User: The target is a type II toxin-antitoxin system VapC family toxin from an Acidimicrobiaceae bacterium.

Target sequence: MKFVDTSWWVAWALPDDARHNDALAMSARLGDGERLLTTSLVVGETWTFLRYRDGHRTAVGFLDEVEDFGSVGKLTVHAVTTEEQPRVWRWLRRHNERPYSSVDATSFEVMRARRLREALTFVLRV

Starting nanobody, numbered sequentially: QVQLVETGGGLVQPGGSLRLSCTASGFQSNAIKQTWYRQAPGKQRELVAVIETEARKANYTDSVRGRFTISRDNTKNMVYLQMNSLKPEDTAVYYCNVATPMSWGQGTQVTVSS

Co-folded model of the target and the binder:
């Protein structure tokens, strides 16, 4: 199982993204048994980026792809819980080495809790 | 479950041409891209071509640019890969993908040899 962040989704969804072909190449290396994990915050952040940077049709197409991946059991969208929030906020208070977003910090907490060390990303350090 | 069926592979001489076809079923969204990949024996699966549904733009890996053309027929829900000026290094199993890049069909074998 691998985590998927906003940077990968955006690169995958936008043909003009400089990392678009790299995102497609990462997906080509996935086996049939591979499963992906993302969060509701990553989905929301990706939607907002696509809606502002490209348009409504691309952003809807992204949601359709997320739902299709889910319907075939290849993608889980983790709903971020109120029980996770205190751990995420504590992590954010302690880490100032980079300008981490709340989405990044939530992704790190979800990966830690699930013992995930691999991700489809262009920005996350595991 | 997504079903992917690739057809049109075969044995061809160097400089020859083939047209691959792809049908996909069992998904319920408008895919924003449709893709061809290939896997040569003992190698990792690699990108060949992608067509972006919204922009109607096609992109290719450098080794096939100018020789291969990806296209789609919206009325038949079909994706095609026209392969011209085939070389021995194009020998591989070719896979199409729509909507779900983590699901793979059986592929279609392309063999380019003298």
């Amino acid at each position: 199982m691998k985590f998927v962040d906003t940077s990968w989704w955006v690169a995958w969804a936008l043909p003009d993204d400089a990392r678009h072909n790299d995102a497609l190449a990462m997906s080509a290396r996935l086996g049939d048994g591979e499963r992906l994990l993302t969060t509701s915050l990553v989905v929301g952040e990706t939607w907002t980026f696509l809606r502002y940077r490209d348009g409504h049709r691309t952003a809807v197409g992204f949601l359709d792809e997320v739902e299709d991946f889910g319907s075939v059991g290849k993608l889980t969208v983790h709903a971020v819980t109120t029980e996770e929030q205190p751990r995420v906020w504590r992590w954010l208070r302690r880490h100032n080495e980079r300008p981490y977003s709340s989405v990044d910090a939530t992704s790190f907490e979800v990966m830690r809790a699930r013992r995930l060390r691999e991700a489809l990303t262009f920005v996350l350090r595991v | 479950q997504v079903q992917l069926v690739e057809t049109g592979g075969g044995l061809v001489q160097p400089g020859g041409s083939l047209r691959l076809s792809c049908t996909a079923s069992g998904f319920q969204s408008n895919a924003i891209k449709q893709t061809w990949y290939r896997q040569a024996p003992g190698k990792q699966r690699e990108l060949v071509a992608v067509i972006e549904t919204e922009a109607r733009k096609a992109n290719y890996t450098d080794s096939v640019r100018g020789r291969f053309t990806i296209s789609r027929d919206n009325t038949k829900n079909m994706v095609y890969l026209q392969m011209n000026s085939l070389k021995p290094e194009d020998t591989a199993v070719y896979y199409c993908n729509v909507a779900t890049p983590m699901s793979w069909g059986q592929g279609t074998q392309v063999t380019v040899s003298s």

Reply: Structures and binding effects alike are predicted from modelled interfaces, not measured.

User: The first round changes the nanobody's Pro101 to Asn. This CDR3 proline rests against the target's Ser27 and Phe69. Is the variant a stronger or weaker predicted binder?

Reply: Weaker. No reliable pose emerges, so the reason is uncertain, but proline's rigid, nonpolar ring may suit this spot better than an amide.

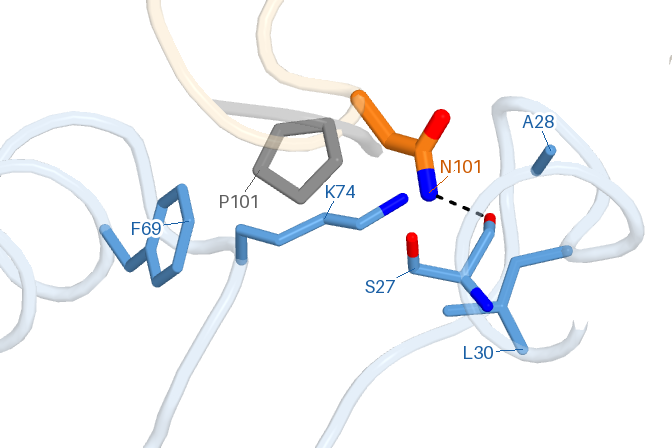
Pro101 to Asn near Ser27 and Phe69, with the old side chain gray, the new orange and target residues blue. Each close-up shows one of several predicted models, with close polar atoms joined by dashes; the description keeps to bonds found in a majority of the models.

User: Should I expect Val50 to Ser with Ala99 to Leu to boost binding? Val50 touches the target's Leu24, and Ala99 grazes its Glu65 and Asp68.

Reply: No, expect a decline. The pose is unresolved, but serine may weaken a hydrophobic contact, or leucine may crowd the acidic pair.

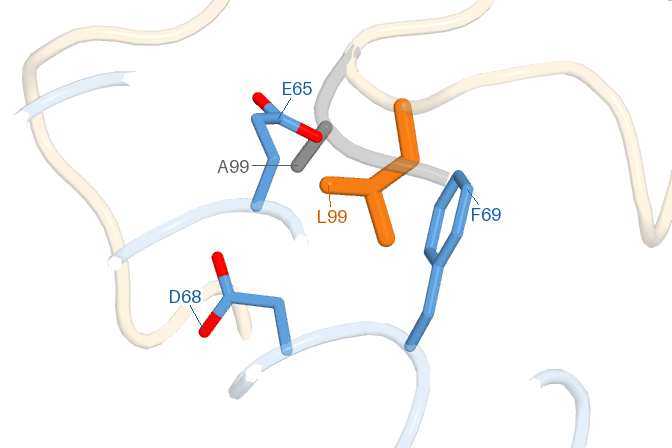
Ala99 to Leu beside target Glu65, Asp68 and Phe69.

User: What do Ala31 to Ile, Asn59 to Arg and Ala99 to Ile do to affinity? The originals only brush the target: Ala31 at Glu65, Asn59 at Pro15 and Asn21, Ala99 at Glu65 and Asp68.

Reply: They are predicted to reduce it, again without a dependable pose. All add bulk, possibly where there is little room.

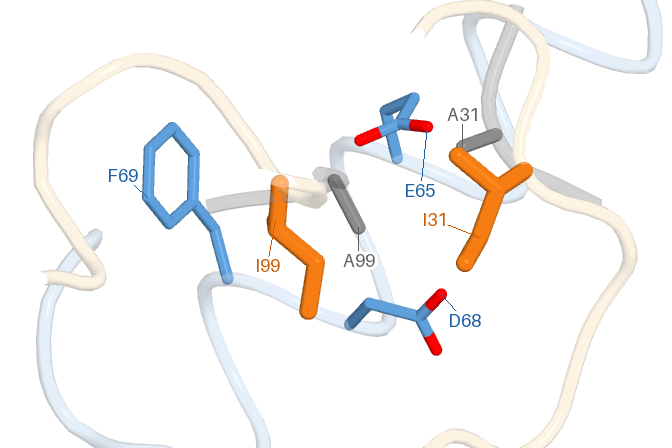
Ala99 to Ile and Ala31 to Ile near target Glu65 and Asp68.

User: Is binding preserved with Lys33 to Phe and Thr100 to Leu? Lys33 lies against the target's Trp12 and Leu24, hydrogen-bonding to Trp12's backbone. Thr100 touches its Asp68 and Phe69.

Reply: Preserved and improved, the predictions say, making this the baseline. Phe33 meets the target's Trp12, His20 and Leu24, and Leu100 its Trp9, Trp12 and Phe69. Hydrophobic groups probably suit this aromatic surface, though neither mutation earns separate credit.

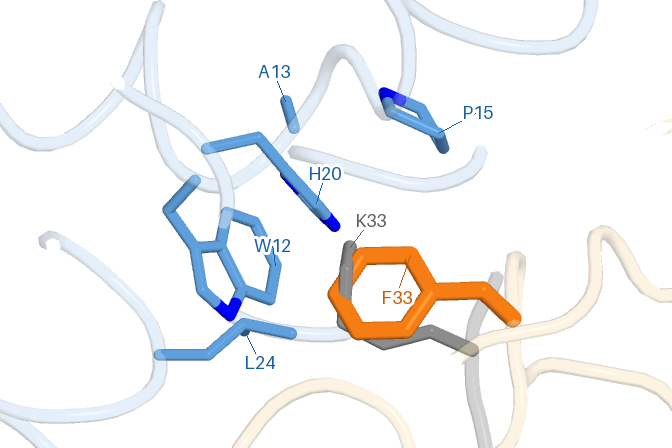
Lys33 to Phe among target Trp12, His20 and Leu24.

User: Would you keep or drop Asn30 to Gly, Phe33 to Tyr and Leu100 to Tyr? Asn30 has no steady partner, while the other two hold those new hydrophobic contacts.

Reply: Drop them; predicted binding suffers badly, and no trustworthy pose remains. The tyrosines may force hydroxyls into a greasy patch, or glycine may loosen CDR1.

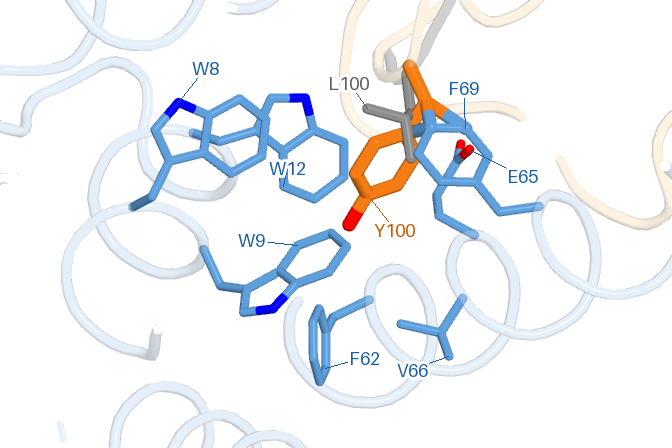
Leu100 to Tyr near target Trp8, Trp9, Trp12 and Phe69.

User: Is Ile32 to Leu something I'd regret ordering? This CDR1 residue sits against the target's Trp12, Ala13 and Gly61.

Reply: No, it improves predicted binding and joins the baseline. Leucine keeps those partners and reaches the target's Thr58, while the nanobody's Asn30 gains a hydrogen bond to target Asp64. Branching farther from the backbone seems to fit this pocket better.

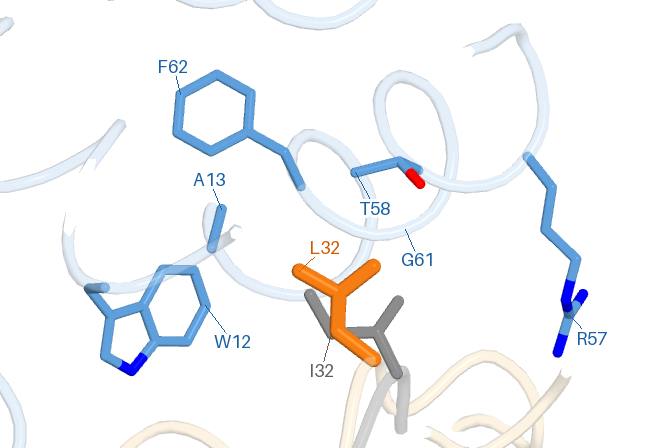
Ile32 to Leu among target Trp12, Ala13, Thr58 and Gly61.

User: Do Leu32 to His and Glu54 to Trp make a stronger or weaker binder than the baseline? Leu32 fills that pocket, and Glu54 in CDR2 forms a salt bridge with the target's Arg57.

Reply: Much weaker, by prediction, with no credible pose. A polar ring may fit the pocket poorly, and tryptophan cannot form the salt bridge.

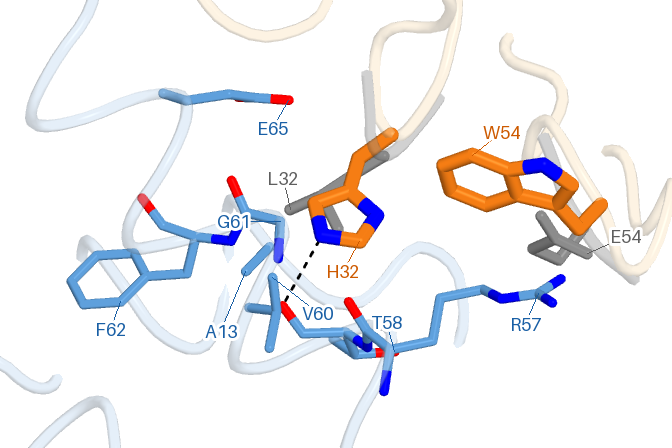
Leu32 to His and Glu54 to Trp near target Ala13, Arg57 and Gly61.

User: Should I expect a boost from Leu32 to Gln, Asn59 to Asp and Pro101 to Asn? Leu32 occupies its pocket, Asn59 skims the target's Asn21, and Pro101 touches its Ser27.

Reply: No, a decline is predicted. Gln32 hydrogen-bonds to the target's Thr58 backbone but leaves Trp12 and Ala13. Asp59 bonds to its Asn21, and Asn101 hardly reaches its Phe69. The new hydrogen bonds apparently don't repay the lost packing.

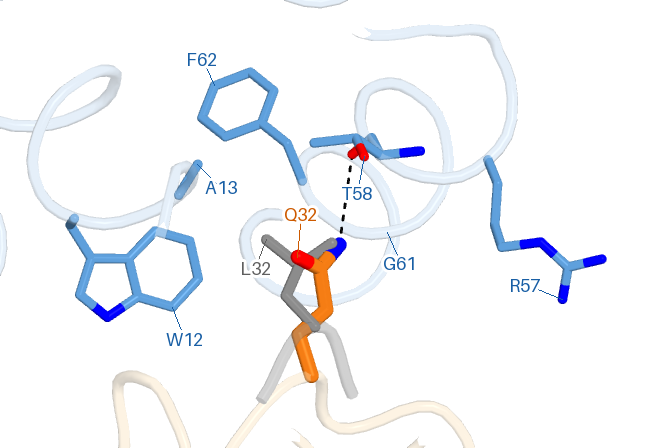
Leu32 to Gln near target Trp12, Ala13 and Thr58.

User: What happens to affinity with Asn30 to Arg, Ala58 to Thr and Ala99 to Gly? Asn30 hydrogen-bonds to the target's Asp64, Ala58 has no lasting contact, and Ala99 touches its Trp12 and Glu65.

Reply: Predicted affinity rises, so all three carry forward. Arg30 forms salt bridges with the target's Asp64 and Asp68, Thr58 stays uninvolved, and Gly99 makes only faint contact. The nanobody's Leu100 gains a backbone hydrogen bond to target Glu65. Charge pairing on this acidic helix is a plausible contributor.

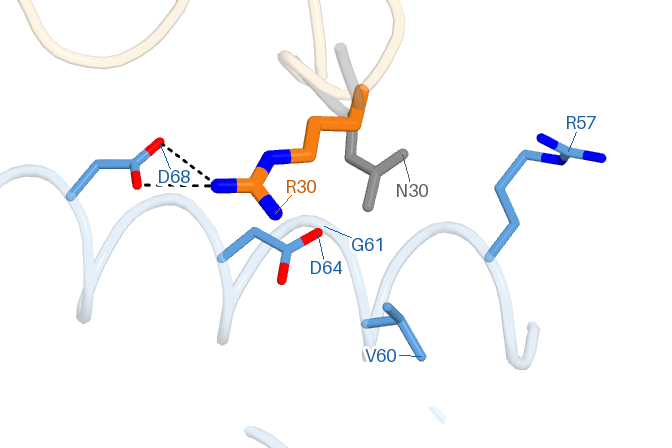
Asn30 to Arg beside target Asp64 and Asp68.

User: Does binding survive Ala31 to Ser, Glu52 to Tyr and Ala55 to Asp? Ala31 grazes the target's Glu65, Glu52 rests on its Pro15, and Ala55 has no regular partner.

Reply: It survives and improves in the model, giving a new baseline. Tyr52 lies against the target's Pro15 and His20, hydrogen-bonding to the latter, while Ser31 and Asp55 add no contacts. The nanobody's Arg30 also reaches target Glu67, and its Arg45 and Trp104 bond to the target's backbone. Which mutation helps is unclear.

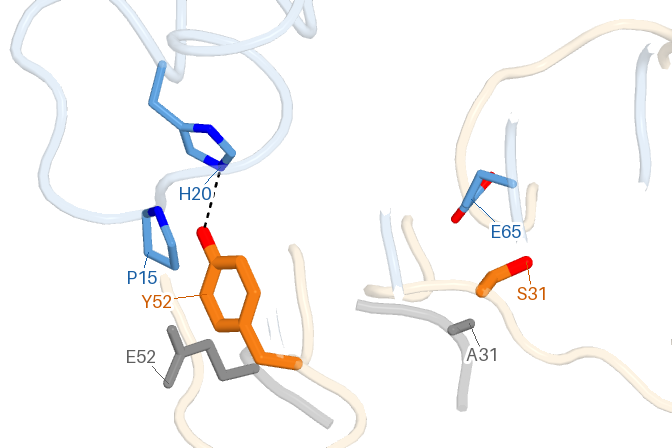
Glu52 to Tyr and Ala31 to Ser with target Pro15, His20 and Glu65.

User: Keep or drop Glu54 to Lys, Pro101 to Asn and Met102 to Thr? Glu54 pairs with the target's Arg57, and Pro101 touches its Ser27. Met102 lies on its Phe69, with a backbone hydrogen bond to its Lys74.

Reply: Either way; predicted binding hardly shifts, and the baseline stays. Lys54 finds a salt bridge with the target's Asp54, Asn101 brushes its Phe69, and Thr102 bonds to its backbone at Gly33 and Glu34. The new contacts may offset the lost ones.

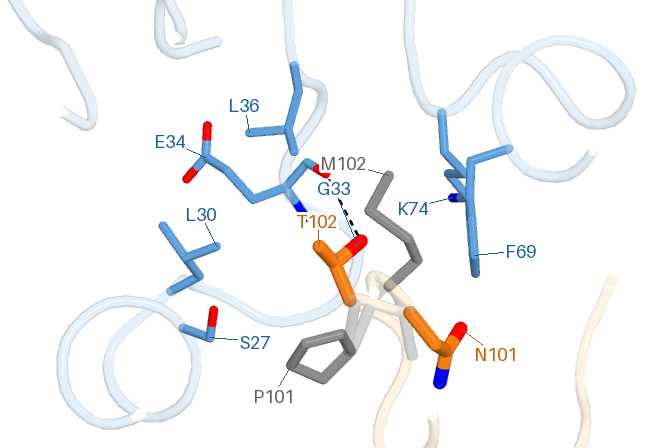
Met102 to Thr and Pro101 to Asn near target Gly33, Glu34 and Phe69.

User: Would I regret ordering Pro101 to Asn alone on this baseline, where the proline still touches the target's Ser27?

Reply: Probably; predicted binding gets worse. Asn101 settles on the target's Phe69 instead, and the nanobody's Met102 loses its bond to target Lys74. Proline may help hold the loop's shape.

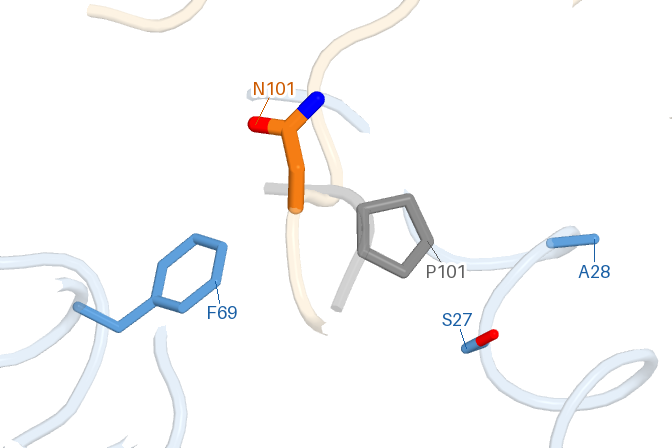
Pro101 to Asn near target Ser27, Ala28 and Phe69.

User: Is binding stronger or weaker with Phe27 to Ser, Leu32 to Phe and Tyr52 to Lys? Phe27 has no steady contact, Leu32 is in its pocket, and Tyr52 meets the target's Pro15 and His20.

Reply: Far weaker in the predictions. Phe32 keeps the pocket contacts, Lys52 trades the target's His20 for its Asp54 and Thr58, and Ser27 stays unengaged. The nanobody's Arg45, Met102 and Trp104 lose hydrogen bonds, so the larger ring may shift the pose, though the cause isn't isolated.

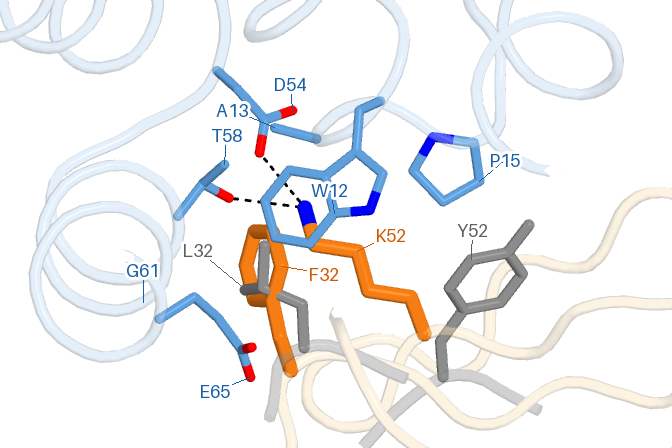
Leu32 to Phe and Tyr52 to Lys near target Trp12, Pro15 and Asp54.

User: Should I expect Met102 to Thr by itself to boost binding? The methionine contacts the target's Phe69 and Lys74.

Reply: No, expect a decline. Thr102 keeps both partners and adds the target's Val72, while the nanobody's Arg45 loses its bond to target Ala28. These contacts don't clearly explain the drop.

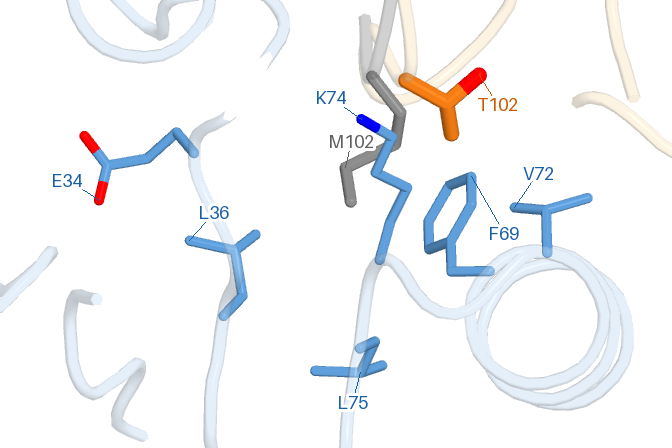
Met102 to Thr near target Phe69, Val72 and Lys74.

User: How does affinity respond to Arg30 to His, Ser31 to Leu and Leu32 to Pro? Arg30 pairs with the target's Asp64, Glu67 and Asp68, and Ser31 skims its Glu65. Leu32 fills the pocket and bonds to that glutamate through its backbone.

Reply: Predicted affinity falls sharply. His30 loses the salt bridges, and Leu31 adds nothing. Pro32 still touches the target's Trp12 but, lacking a backbone NH, cannot donate the hydrogen bond. Both losses probably matter.

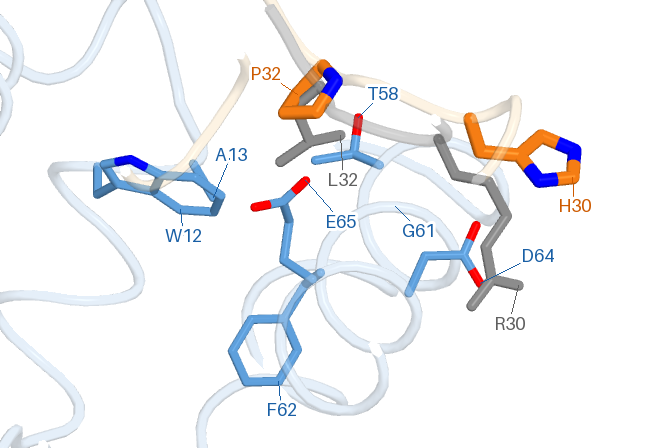
Leu32 to Pro and Arg30 to His near target Trp12, Asp64 and Glu65.

User: Is binding preserved with Leu100 to Trp? The leucine now nestles among the target's Trp8, Trp9, Trp12, Leu36 and Phe69.

Reply: No, it is predicted to be greatly reduced. Tryptophan keeps the other partners but loses the target's Trp12. The pocket seems to select for size and shape as well as hydrophobicity.

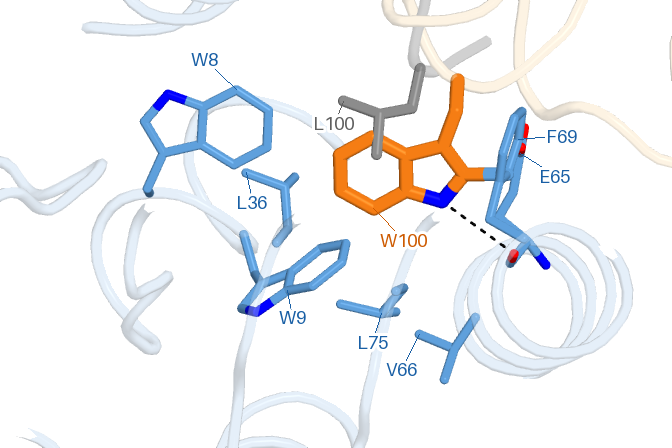
Leu100 to Trp among target Trp8, Trp9, Leu36 and Phe69.

User: Would you keep or drop Tyr52 to Ser? The tyrosine covers the target's Pro15 and hydrogen-bonds to its His20.

Reply: Either way; predicted binding is about level, so tyrosine stays. Ser52 only grazes the target's Pro15, but the nanobody's Phe33 regains target His20 and its Lys57 pairs with target Asp16. These may compensate, and the ring looks dispensable.

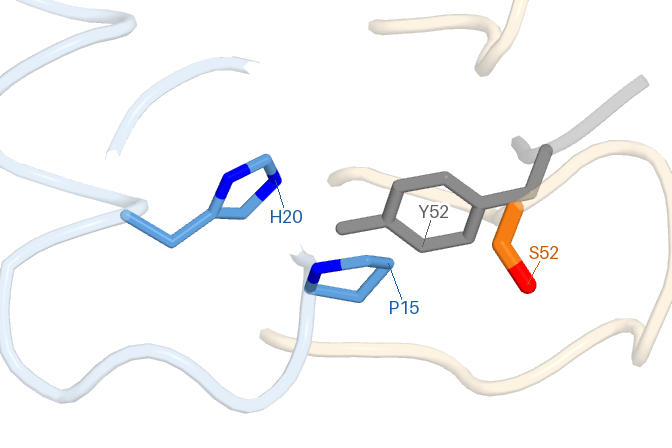
Tyr52 to Ser beside target Pro15 and His20.

User: Would I regret Phe27 to Ser, Leu32 to Glu and Gly99 to Phe? Phe27 lacks a steady partner, Leu32 holds its pocket, and Gly99 brushes the target's Trp12 and Glu65.

Reply: Probably; predicted binding gets far worse. Glu32 abandons the pocket for a salt bridge with the target's Arg57, Phe99 presses on its Glu65, and Ser27 remains out of contact. The vacated pocket is a likely cost.

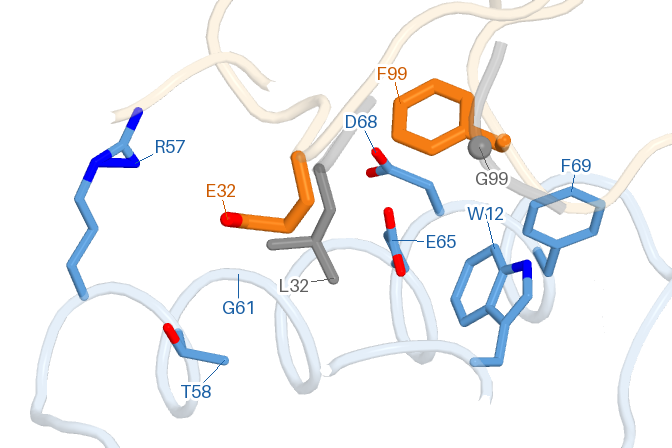
Leu32 to Glu and Gly99 to Phe near target Trp12, Arg57 and Glu65.

User: Are Pro101 to Tyr and Ser103 to Tyr stronger or weaker than the baseline? Pro101 touches the target's Ser27, and Ser103 just reaches its Asp32.

Reply: Weaker, by prediction. Tyr101 meets the target's Phe69, and Tyr103 its Val72 and Lys74, but the nanobody's Met102 loses its backbone hydrogen bond. The rings may distort CDR3.

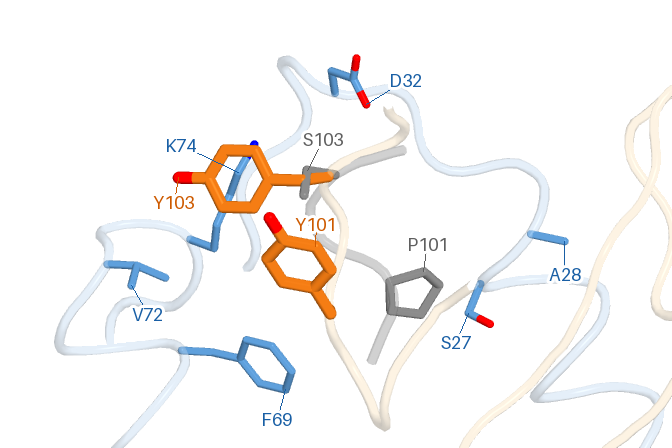
Pro101 to Tyr and Ser103 to Tyr near target Phe69, Val72 and Lys74.

User: Which design is best overall?

Reply: The baseline from round ten, which has a confidently modelled interface and is predicted to bind far better than the start: QVQLVETGGGLVQPGGSLRLSCTASGFQSRSLFQTWYRQAPGKQRELVAVIYTEDRKTNYTDSVRGRFTISRDNTKNMVYLQMNSLKPEDTAVYYCNVGLPMSWGQGTQVTVSS

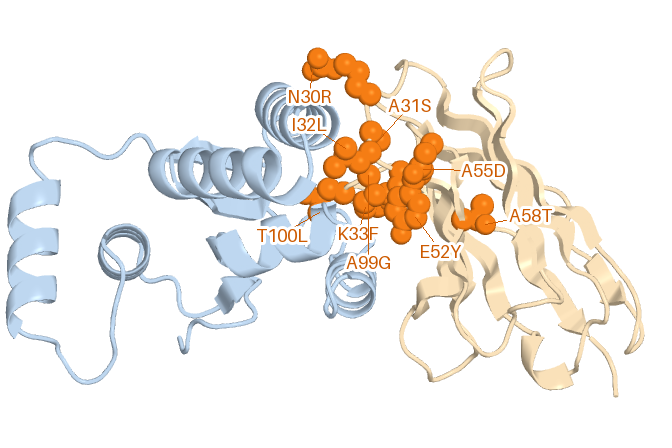
The final complex, target pale blue and nanobody pale orange, with side chains that differ from the start as orange spheres.

User: What does this target want from a binder?

Reply: The predictions favor well-fitted hydrophobic side chains around the target's Trp12. Leucine at nanobody position 32 fits by target Ala13 and Gly61, phenylalanine at 33 meets Leu24, and leucine at 100 fills the pocket lined by Trp8, Trp9, Leu36 and Phe69. Arginine at nanobody position 30 complements the target's acidic Asp64, Glu67 and Asp68, though, like Phe33, it only arrives alongside other mutations.

They also favor keeping the nanobody's Pro101 and Met102, with a small residue at 99. Position 52 accepts tyrosine or serine, and Glu54's salt bridge appears replaceable. Avoid large rings at 100, polar residues or proline at 32, and bulk at 99, remembering that much of this evidence comes from combined mutations. New polar contacts seem a poor trade for the hydrophobic core.